# Substitutions at the interface of a minibinder with a Streptomyces DUF6881 domain-containing protein

Target, a DUF6881 domain-containing protein from Streptomyces: MTNFAPADSRDRRYWKVSWHHRFVEEPITLYSELGEDGCEVRRVEEFRDGTAGWADGRGHSARTFLAEVPFGDLAEVAAQEEFTPFLIGRREFEAVWERARRGAPRVG

Starting minibinder: MENLTLDERYQIKKSQAIEIKEKYENGGLSKEEFFEALIEVETEALEKEIYLYLRLQKIVREKVFDDEEDYEEYKKRLREVIKKKLQ

Here is the predicted structure of the unmutated complex.
Amino acid sequence: MTNFAPADSRDRRYWKVSWHHRFVEEPITLYSELGEDGCEVRRVEEFRDGTAGWADGRGHSARTFLAEVPFGDLAEVAAQEEFTPFLIGRREFEAVWERARRGAPRVG
Amino acid sequence: MENLTLDERYQIKKSQAIEIKEKYENGGLSKEEFFEALIEVETEALEKEIYLYLRLQKIVREKVFDDEEDYEEYKKRLREVIKKKLQ
């Protein structure tokens, strides 16, 4: 009868950003679920050692937090040599999210 | 013109944030002055690059604030400033 999706799910964008660096303590891949106004609603950070961190509006794992500011355009990130950004789909983001939630305990 | 890397710009902002914390701890800043100075550092990072800001945000949360209640109060103030800038 109805194929109704909430406006939030239809308006969501998903970024996968590879960050090319040699630091030990910084993520090498950052995933963001962004709302229609650019506000980050979920994040996953993947680290070189294979661990991950996560955050949403209800909680977070150690050292991973939601942005307090809206994101801008992906093109601005792509202009920076140390980042390789991609738009990804919801299915890929959900898989990454589920893996991070299983692997990293909630701390706040 | 100086072409600092993102990490070099981050280290400058991190040092600024730590200096502000130290001044506050030593009684050189009121709480209001502390918040205002720290907000200026974070919003300058934001104007340039989202991931520079995100690195800085983590340090501010983890190393500048010892009390979660103070951080939540700070965060409310930061969000108000950012909202005004985006209008």
């Amino acid at each position: 009868m109805t194929n109704f999706a909430p406006a939030d799910s239809r308006d969501r964008r998903y970024w996968k950003v590879s960050w090319h660096h040699r630091f030990v303590e910084e993520p090498i891949t950052l995933y963001s679920e962004l709302g229609e106004d650019g506000c980050e609603v979920r994040r996953v950070e993947e680290f070189r050692d294979g661990t991950a961190g996560w955050a949403d509006g209800r909680g977070h794992s150690a050292r991973t937090f939601l942005a307090e500011v809206p994101f801008g355009d992906l093109a601005e990130v792509a202009a920076q040599e140390e980042f390789t950004p991609f738009l990804i789909g919801r299915r890929e983001f959900e898989a990454v999210w589920e893996r991070a939630r299983r692997g990293a305990p909630r701390v706040g | 013109m100086e072409n600092l890397t993102l990490d070099e710009r981050y280290q400058i902002k991190k040092s600024q944030a730590i200096e502000i914390k130290e001044k506050y701890e030593n009684g050189g800043l009121s709480k209001e002055e502390f918040f205002e100075a720290l907000i200026e550092v974070e919003t300058e990072a934001l104007e340039k690059e989202i991931y520079l800001y995100l690195r800085l945000q983590k340090i501010v949360r983890e190393k500048v604030f010892d009390d979660e209640e103070d951080y939540e109060e700070y965060k409310k103030r930061l969000r108000e400033v950012i909202k005004k800038k985006l209008q």

All structures were modelled, and every binding outcome is a prediction drawn from those models, not a measurement.

## Helix 3 and its neighbours

The first variant was Y51A/L86Y. Binder Y51 had lain against target V17, L30, F71, V77 and F83, and L86 against target P70. The predicted result was a gain in binding, and the variant became the parent. The binder shifted, bringing A51 against target W19, E82 and F83, while Y86 made no steady contact. The smaller residue may have allowed the new seating, but neither substitution was tested alone.

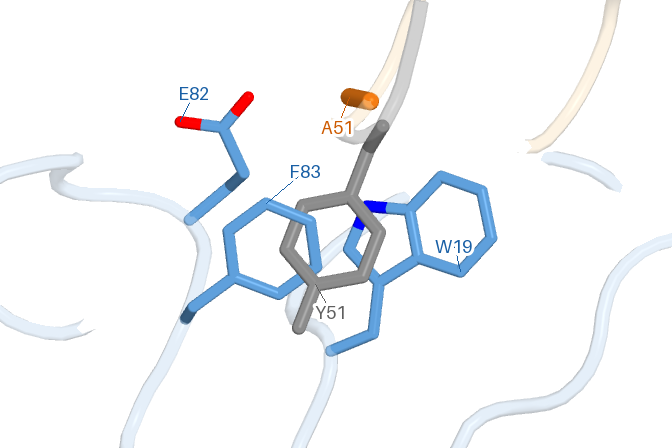
Y51A near target W19, E82 and F83, with the old binder laid onto the new pose (old side chain gray, new orange, target residues blue). The close-ups each come from a single predicted structure, whose polar contacts are dashed; the discussion ignores those that don't recur across predictions.

A51S/K58Y changed that alanine and a binder lysine that formed salt bridges with target E26 and E45, hydrogen-bonded to the R63 backbone and touched F65. The pair severely compromised predicted affinity. No reliable pose emerged, though tyrosine could not have replaced the lysine's charge pairing.

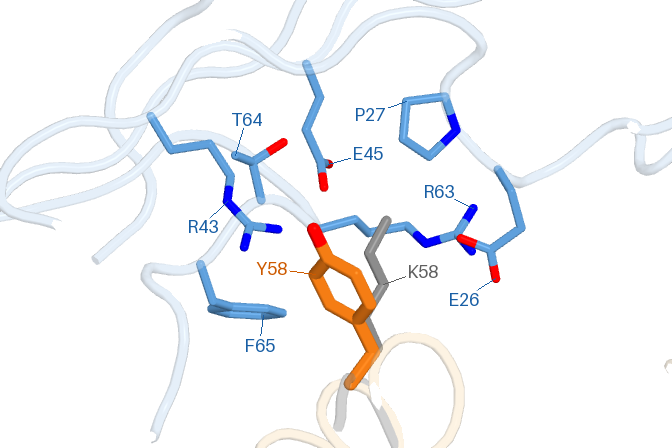
K58Y laid onto the parent's pose, near target E26, E45, R63 and F65.

L54W/E62W enlarged binder L54, which touched target W19 and F83, and E62, which touched F65. Predicted affinity fell sharply. W54 met target L30, R43 and F71, W62 met H60, R63 and F65, and binder K58 lost its backbone hydrogen bond. The bulky rings may have disturbed the helix's fit.

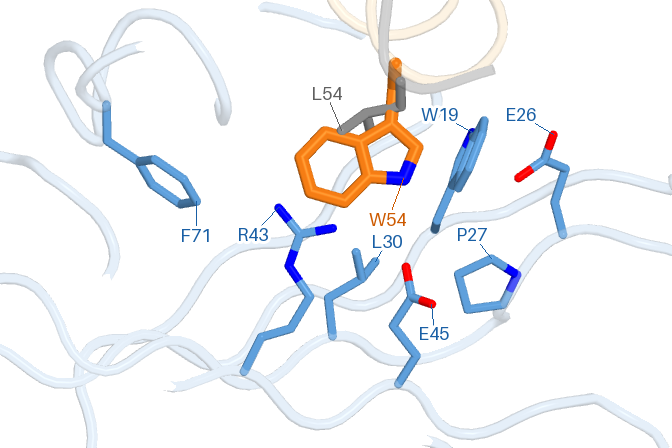
L54W among target W19, L30, R43 and F71.

L54I/K58H altered the same leucine and the salt-bridging lysine. This binder was predicted to underperform the parent by a wide margin. It could not be placed with confidence. Histidine is short and mostly uncharged, so the loss of K58's charge was again a plausible cause.

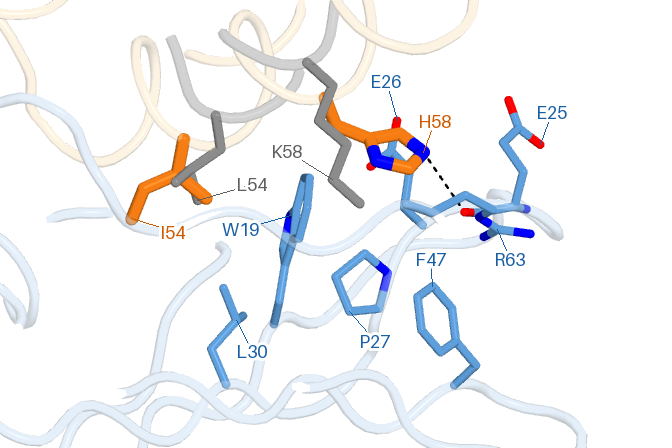
K58H and L54I near target W19, E26, L30 and R63.

E42D/K75L changed two binder residues beside target E68: E42, whose like charge lay close to it, and K75, which touched it. With these in place, the binder was expected to bind far more loosely. D42 kept the repulsion and L75 the contact, while binder Y71 and L78 lost touch with E68. Removing a positive charge probably left the neighbouring acids less well compensated.

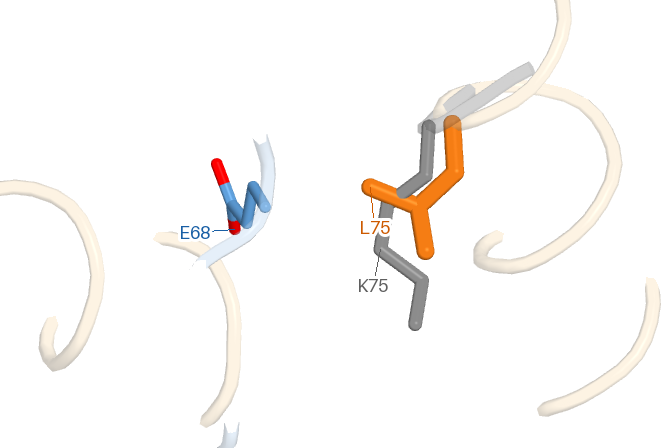
K75L beside target E68.

## The hydrophobic patch around target W19 and F83

A51Y/L54M restored the binder's tyrosine and replaced its leucine, at positions that both touched target W19 and F83. The prediction was a loss in binding. The pose shifted, with Y51 against target V17, L30, V77 and F83, and M54 against R43, A67 and F71. These contacts did not explain the decline.

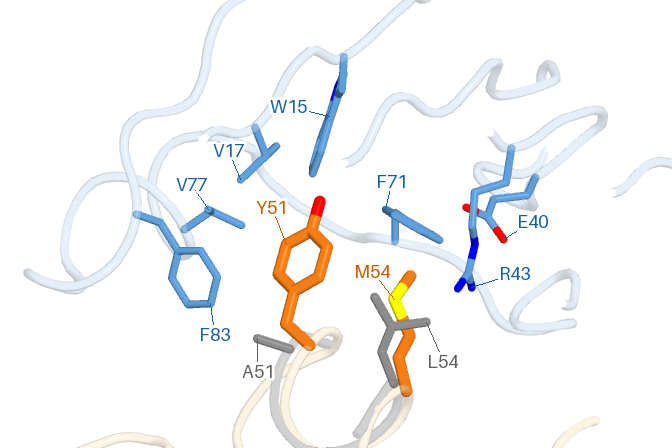
A51Y and L54M near target V17, R43, F71, V77 and F83, with the old binder laid onto the new pose.

L46K/A51Y combined the same reversion with a change at binder L46, which had no steady target contact in the parent. The pair boosted predicted affinity and was carried forward. The pose shifted, and Y51 again covered target V17, L30, V77 and F83, while K46 lay along V69 and hydrogen-bonded to the P70 backbone. Since A51Y had appeared in both a loss and a gain, its partner evidently mattered, with the lysine's hydrogen bond a possible benefit here.

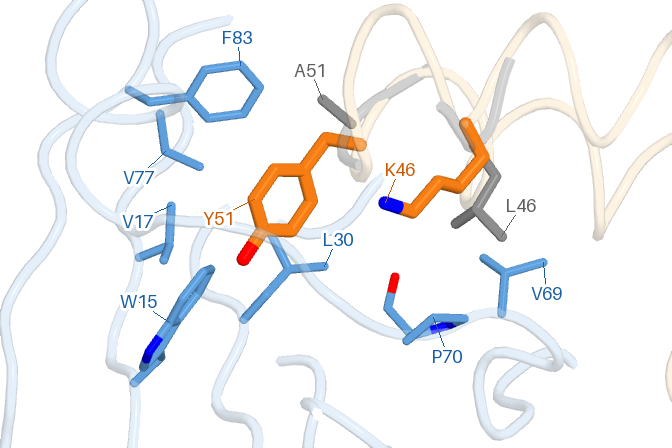
A51Y and L46K near target V17, L30, V69, P70, V77 and F83, with the old binder laid onto the new pose.

Y51K/R55S replaced that tyrosine and binder R55, which lay against target W19 and F23 and formed a salt bridge with E26. Modelled affinity dropped steeply. No dependable pose was found. A charge facing a hydrophobic patch and the removal of a salt bridge could each have contributed.

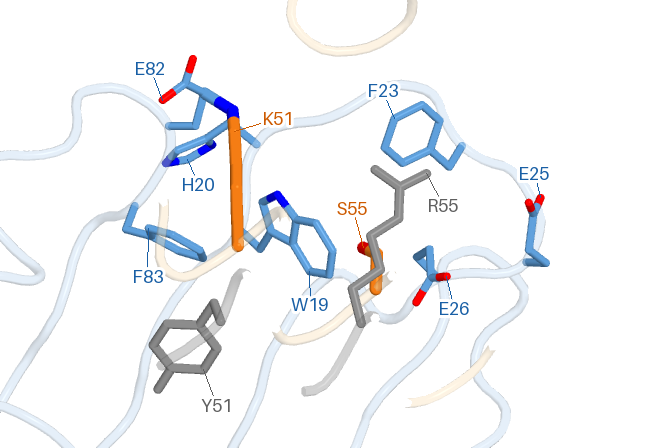
Y51K and R55S near target W19, F23, E26 and F83.

I50M/R55W changed the same arginine and binder I50, which touched target F71. The variant fell far short of the parent in predicted binding. M50 added target W15, and W55 kept W19 but lost F23 and made a hydrogen bond to E26 in place of the salt bridge. Binder Y53 also lost its hold on target A67 and E68. A neutral ring was probably a poor match for E26.

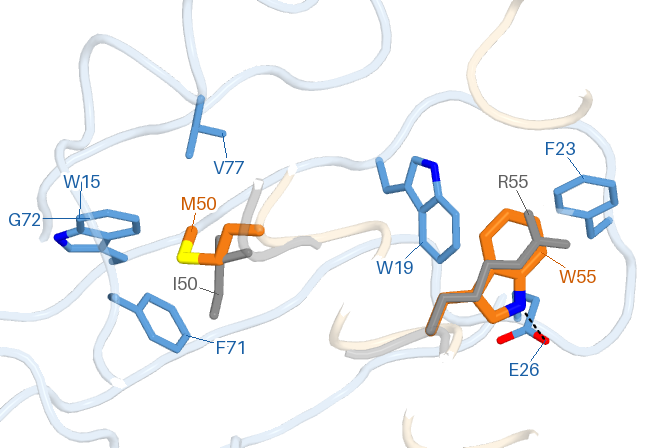
R55W and I50M near target W15, W19, F23, E26 and F71.

In I50E/R61N, the binder residues replaced had rested on target F71 and F65, respectively. The resulting binder was predicted to bind more loosely. It took a different pose, with E50 touching target A67 and F71 and forming a salt bridge with R43, and N61 touching F23. The new ion pair apparently did not make up for the altered seating.

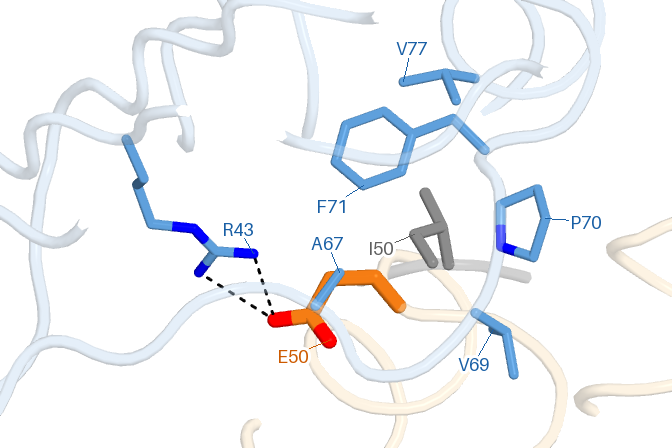
I50E near target R43, A67 and F71.

L54Y/R55V changed binder L54, now against target R43 and A67, together with the arginine paired with E26. The computed outcome was a large loss. In a shifted pose, Y54 hydrogen-bonded to the backbone of target P70 and G72, V55 touched only W19, and binder I50 left target F71. The missing salt bridge and the displacement may have outweighed the new bonds.

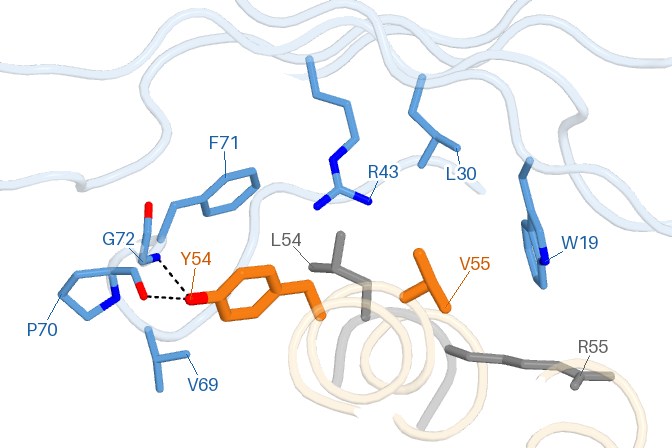
L54Y and R55V near target W19, R43, P70, F71 and G72.

## The rim at target Q80 and E82

L6F/E49I replaced binder L6, which touched target E82 and F83, and E49, which hydrogen-bonded to Q80. The pair left predicted affinity about unchanged, and the parent was retained. F6 added target W19 and a backbone hydrogen bond to E82, and I49 touched V77, Q80 and F83. Binder Y53 lost its hydrogen bond to target E68, which may have offset the added packing.

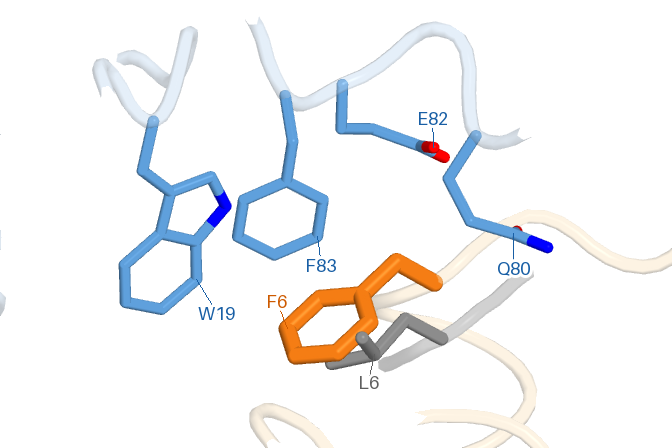
L6F near target W19, E82 and F83.

E49A/Y86L shortened the same glutamate and reverted binder Y86, which now lay on target P70. Predicted affinity rose, making this the new parent. A49 and L86 only grazed target Q80 and P70, respectively, while binder L54 gained contact with target F71. Smaller peripheral residues may have let helix 3 settle better, although their separate effects were unresolved.

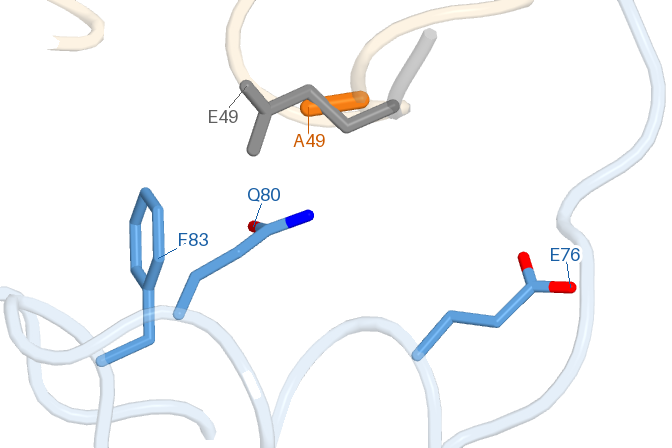
E49A near target E76, Q80 and F83.

## The target's F65–F71 loop and E26

Y53H/L54V altered binder Y53, which lay on target A67 and V69 and hydrogen-bonded to the E68 backbone, and L54, which touched R43, A67 and F71. This binder trailed the parent badly in predicted binding. H53 preserved the tyrosine's contacts, but V54 reached only R43, suggesting that valine was too short for the site.

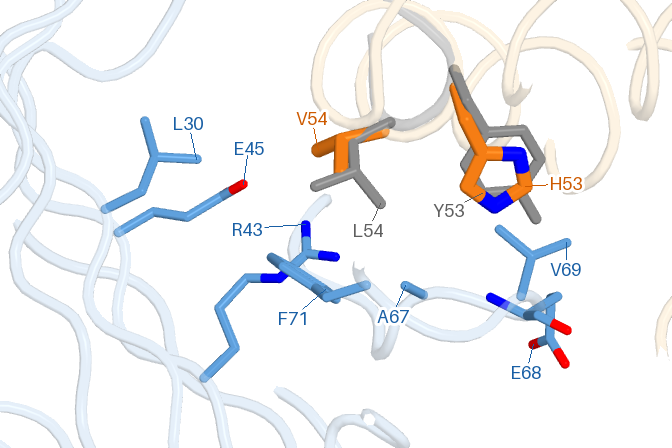
Y53H and L54V near target R43, A67, E68, V69 and F71.

Y53W/K75A changed the same tyrosine and binder K75, which in this parent formed a salt bridge with target E68. The substituted binder was expected to hold the target less tightly. W53 stayed on the loop without the backbone hydrogen bond, and A75 scarcely reached E68. Binder Q57 gained a bond to the E68 backbone, apparently too little to compensate.

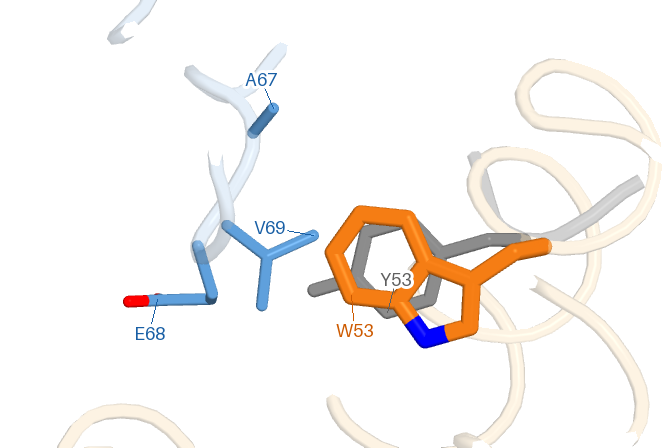
Y53W against target A67, E68 and V69.

R55G/Q57F removed the binder's arginine at target W19, F23 and E26, and a glutamine hydrogen-bonded to the L66 backbone. A large loss in binding was predicted. The model gave no trustworthy pose. Neither new side chain could supply the former polar interactions, and glycine may also have destabilized the helix.

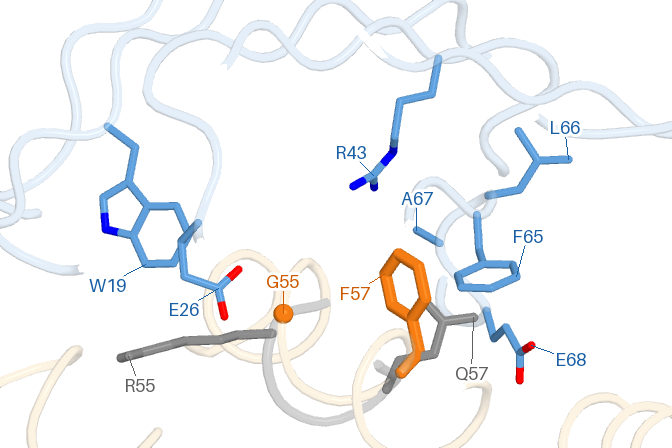
Q57F and R55G near target W19, E26, F65 and L66.

L6S/R55W changed binder L6, which touched target E82, and again the arginine paired with E26. The pair greatly weakened predicted affinity. S6 still touched E82, and W55 again met W19 and hydrogen-bonded to E26 without a salt bridge. Binder Y53 and K58 lost their hydrogen bonds to the target backbone. The similar result with I50M/R55W pointed to the shared tryptophan as the likely cause.

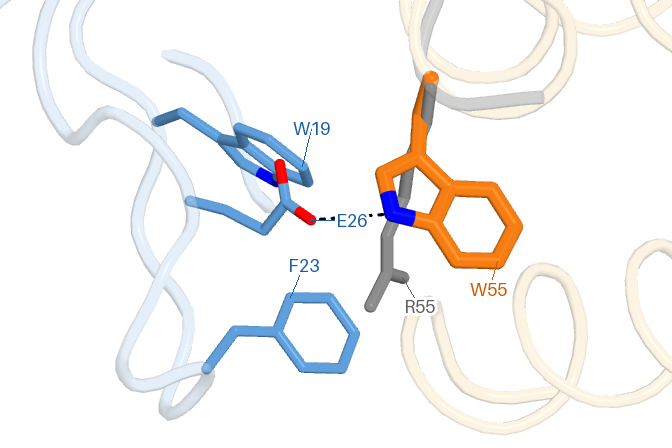
R55W near target W19, F23 and E26.

## The final interface

The best design came from the E49A/Y86L variant. Positions 51 and 86 had reverted, so it differed from the start only by L46K/E49A. It was predicted to bind far better than the starting design, with a confidently modelled interface.

Final minibinder: MENLTLDERYQIKKSQAIEIKEKYENGGLSKEEFFEALIEVETEAKEKAIYLYLRLQKIVREKVFDDEEDYEEYKKRLREVIKKKLQ

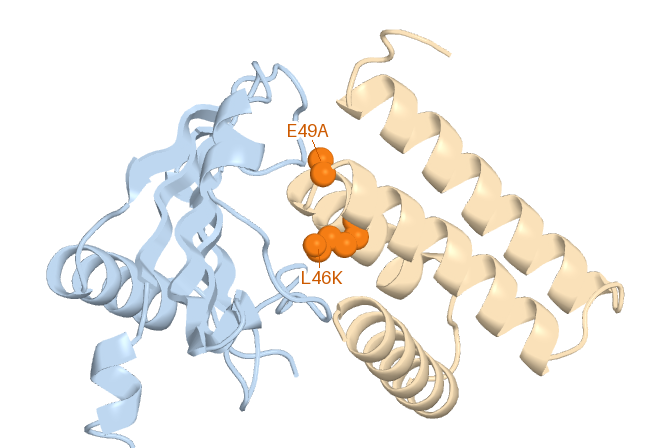
The final complex, with the target pale blue, the binder pale orange and the side chains that differ from the start as orange spheres.

The predictions favored an interface carried by binder helix 3, with a hydrophobic centre: I50 on target F71, Y51 over V17, L30, V77 and F83, and leucine at 54 against R43, A67 and F71. Alanine at 51 was also accommodated, in a shifted pose. Around this centre they favored long, positive binder side chains facing target acids, with R55 at E26, K58 at E45 and K75 at E68. Binder Y53 and Q57 supplied hydrogen bonds to the target's loop backbone, and lysine at 46 and alanine at 49 accompanied predicted gains at the rim.

The predictions disfavored variants that removed the positive charge at binder 55, 58 or 75, put a charge at 50 or 51, or replaced L54 with a larger, β-branched or more flexible residue. Because substitutions came in pairs, these preferences remain inferences, best supported at positions 54 and 55, where every replacement accompanied a predicted loss.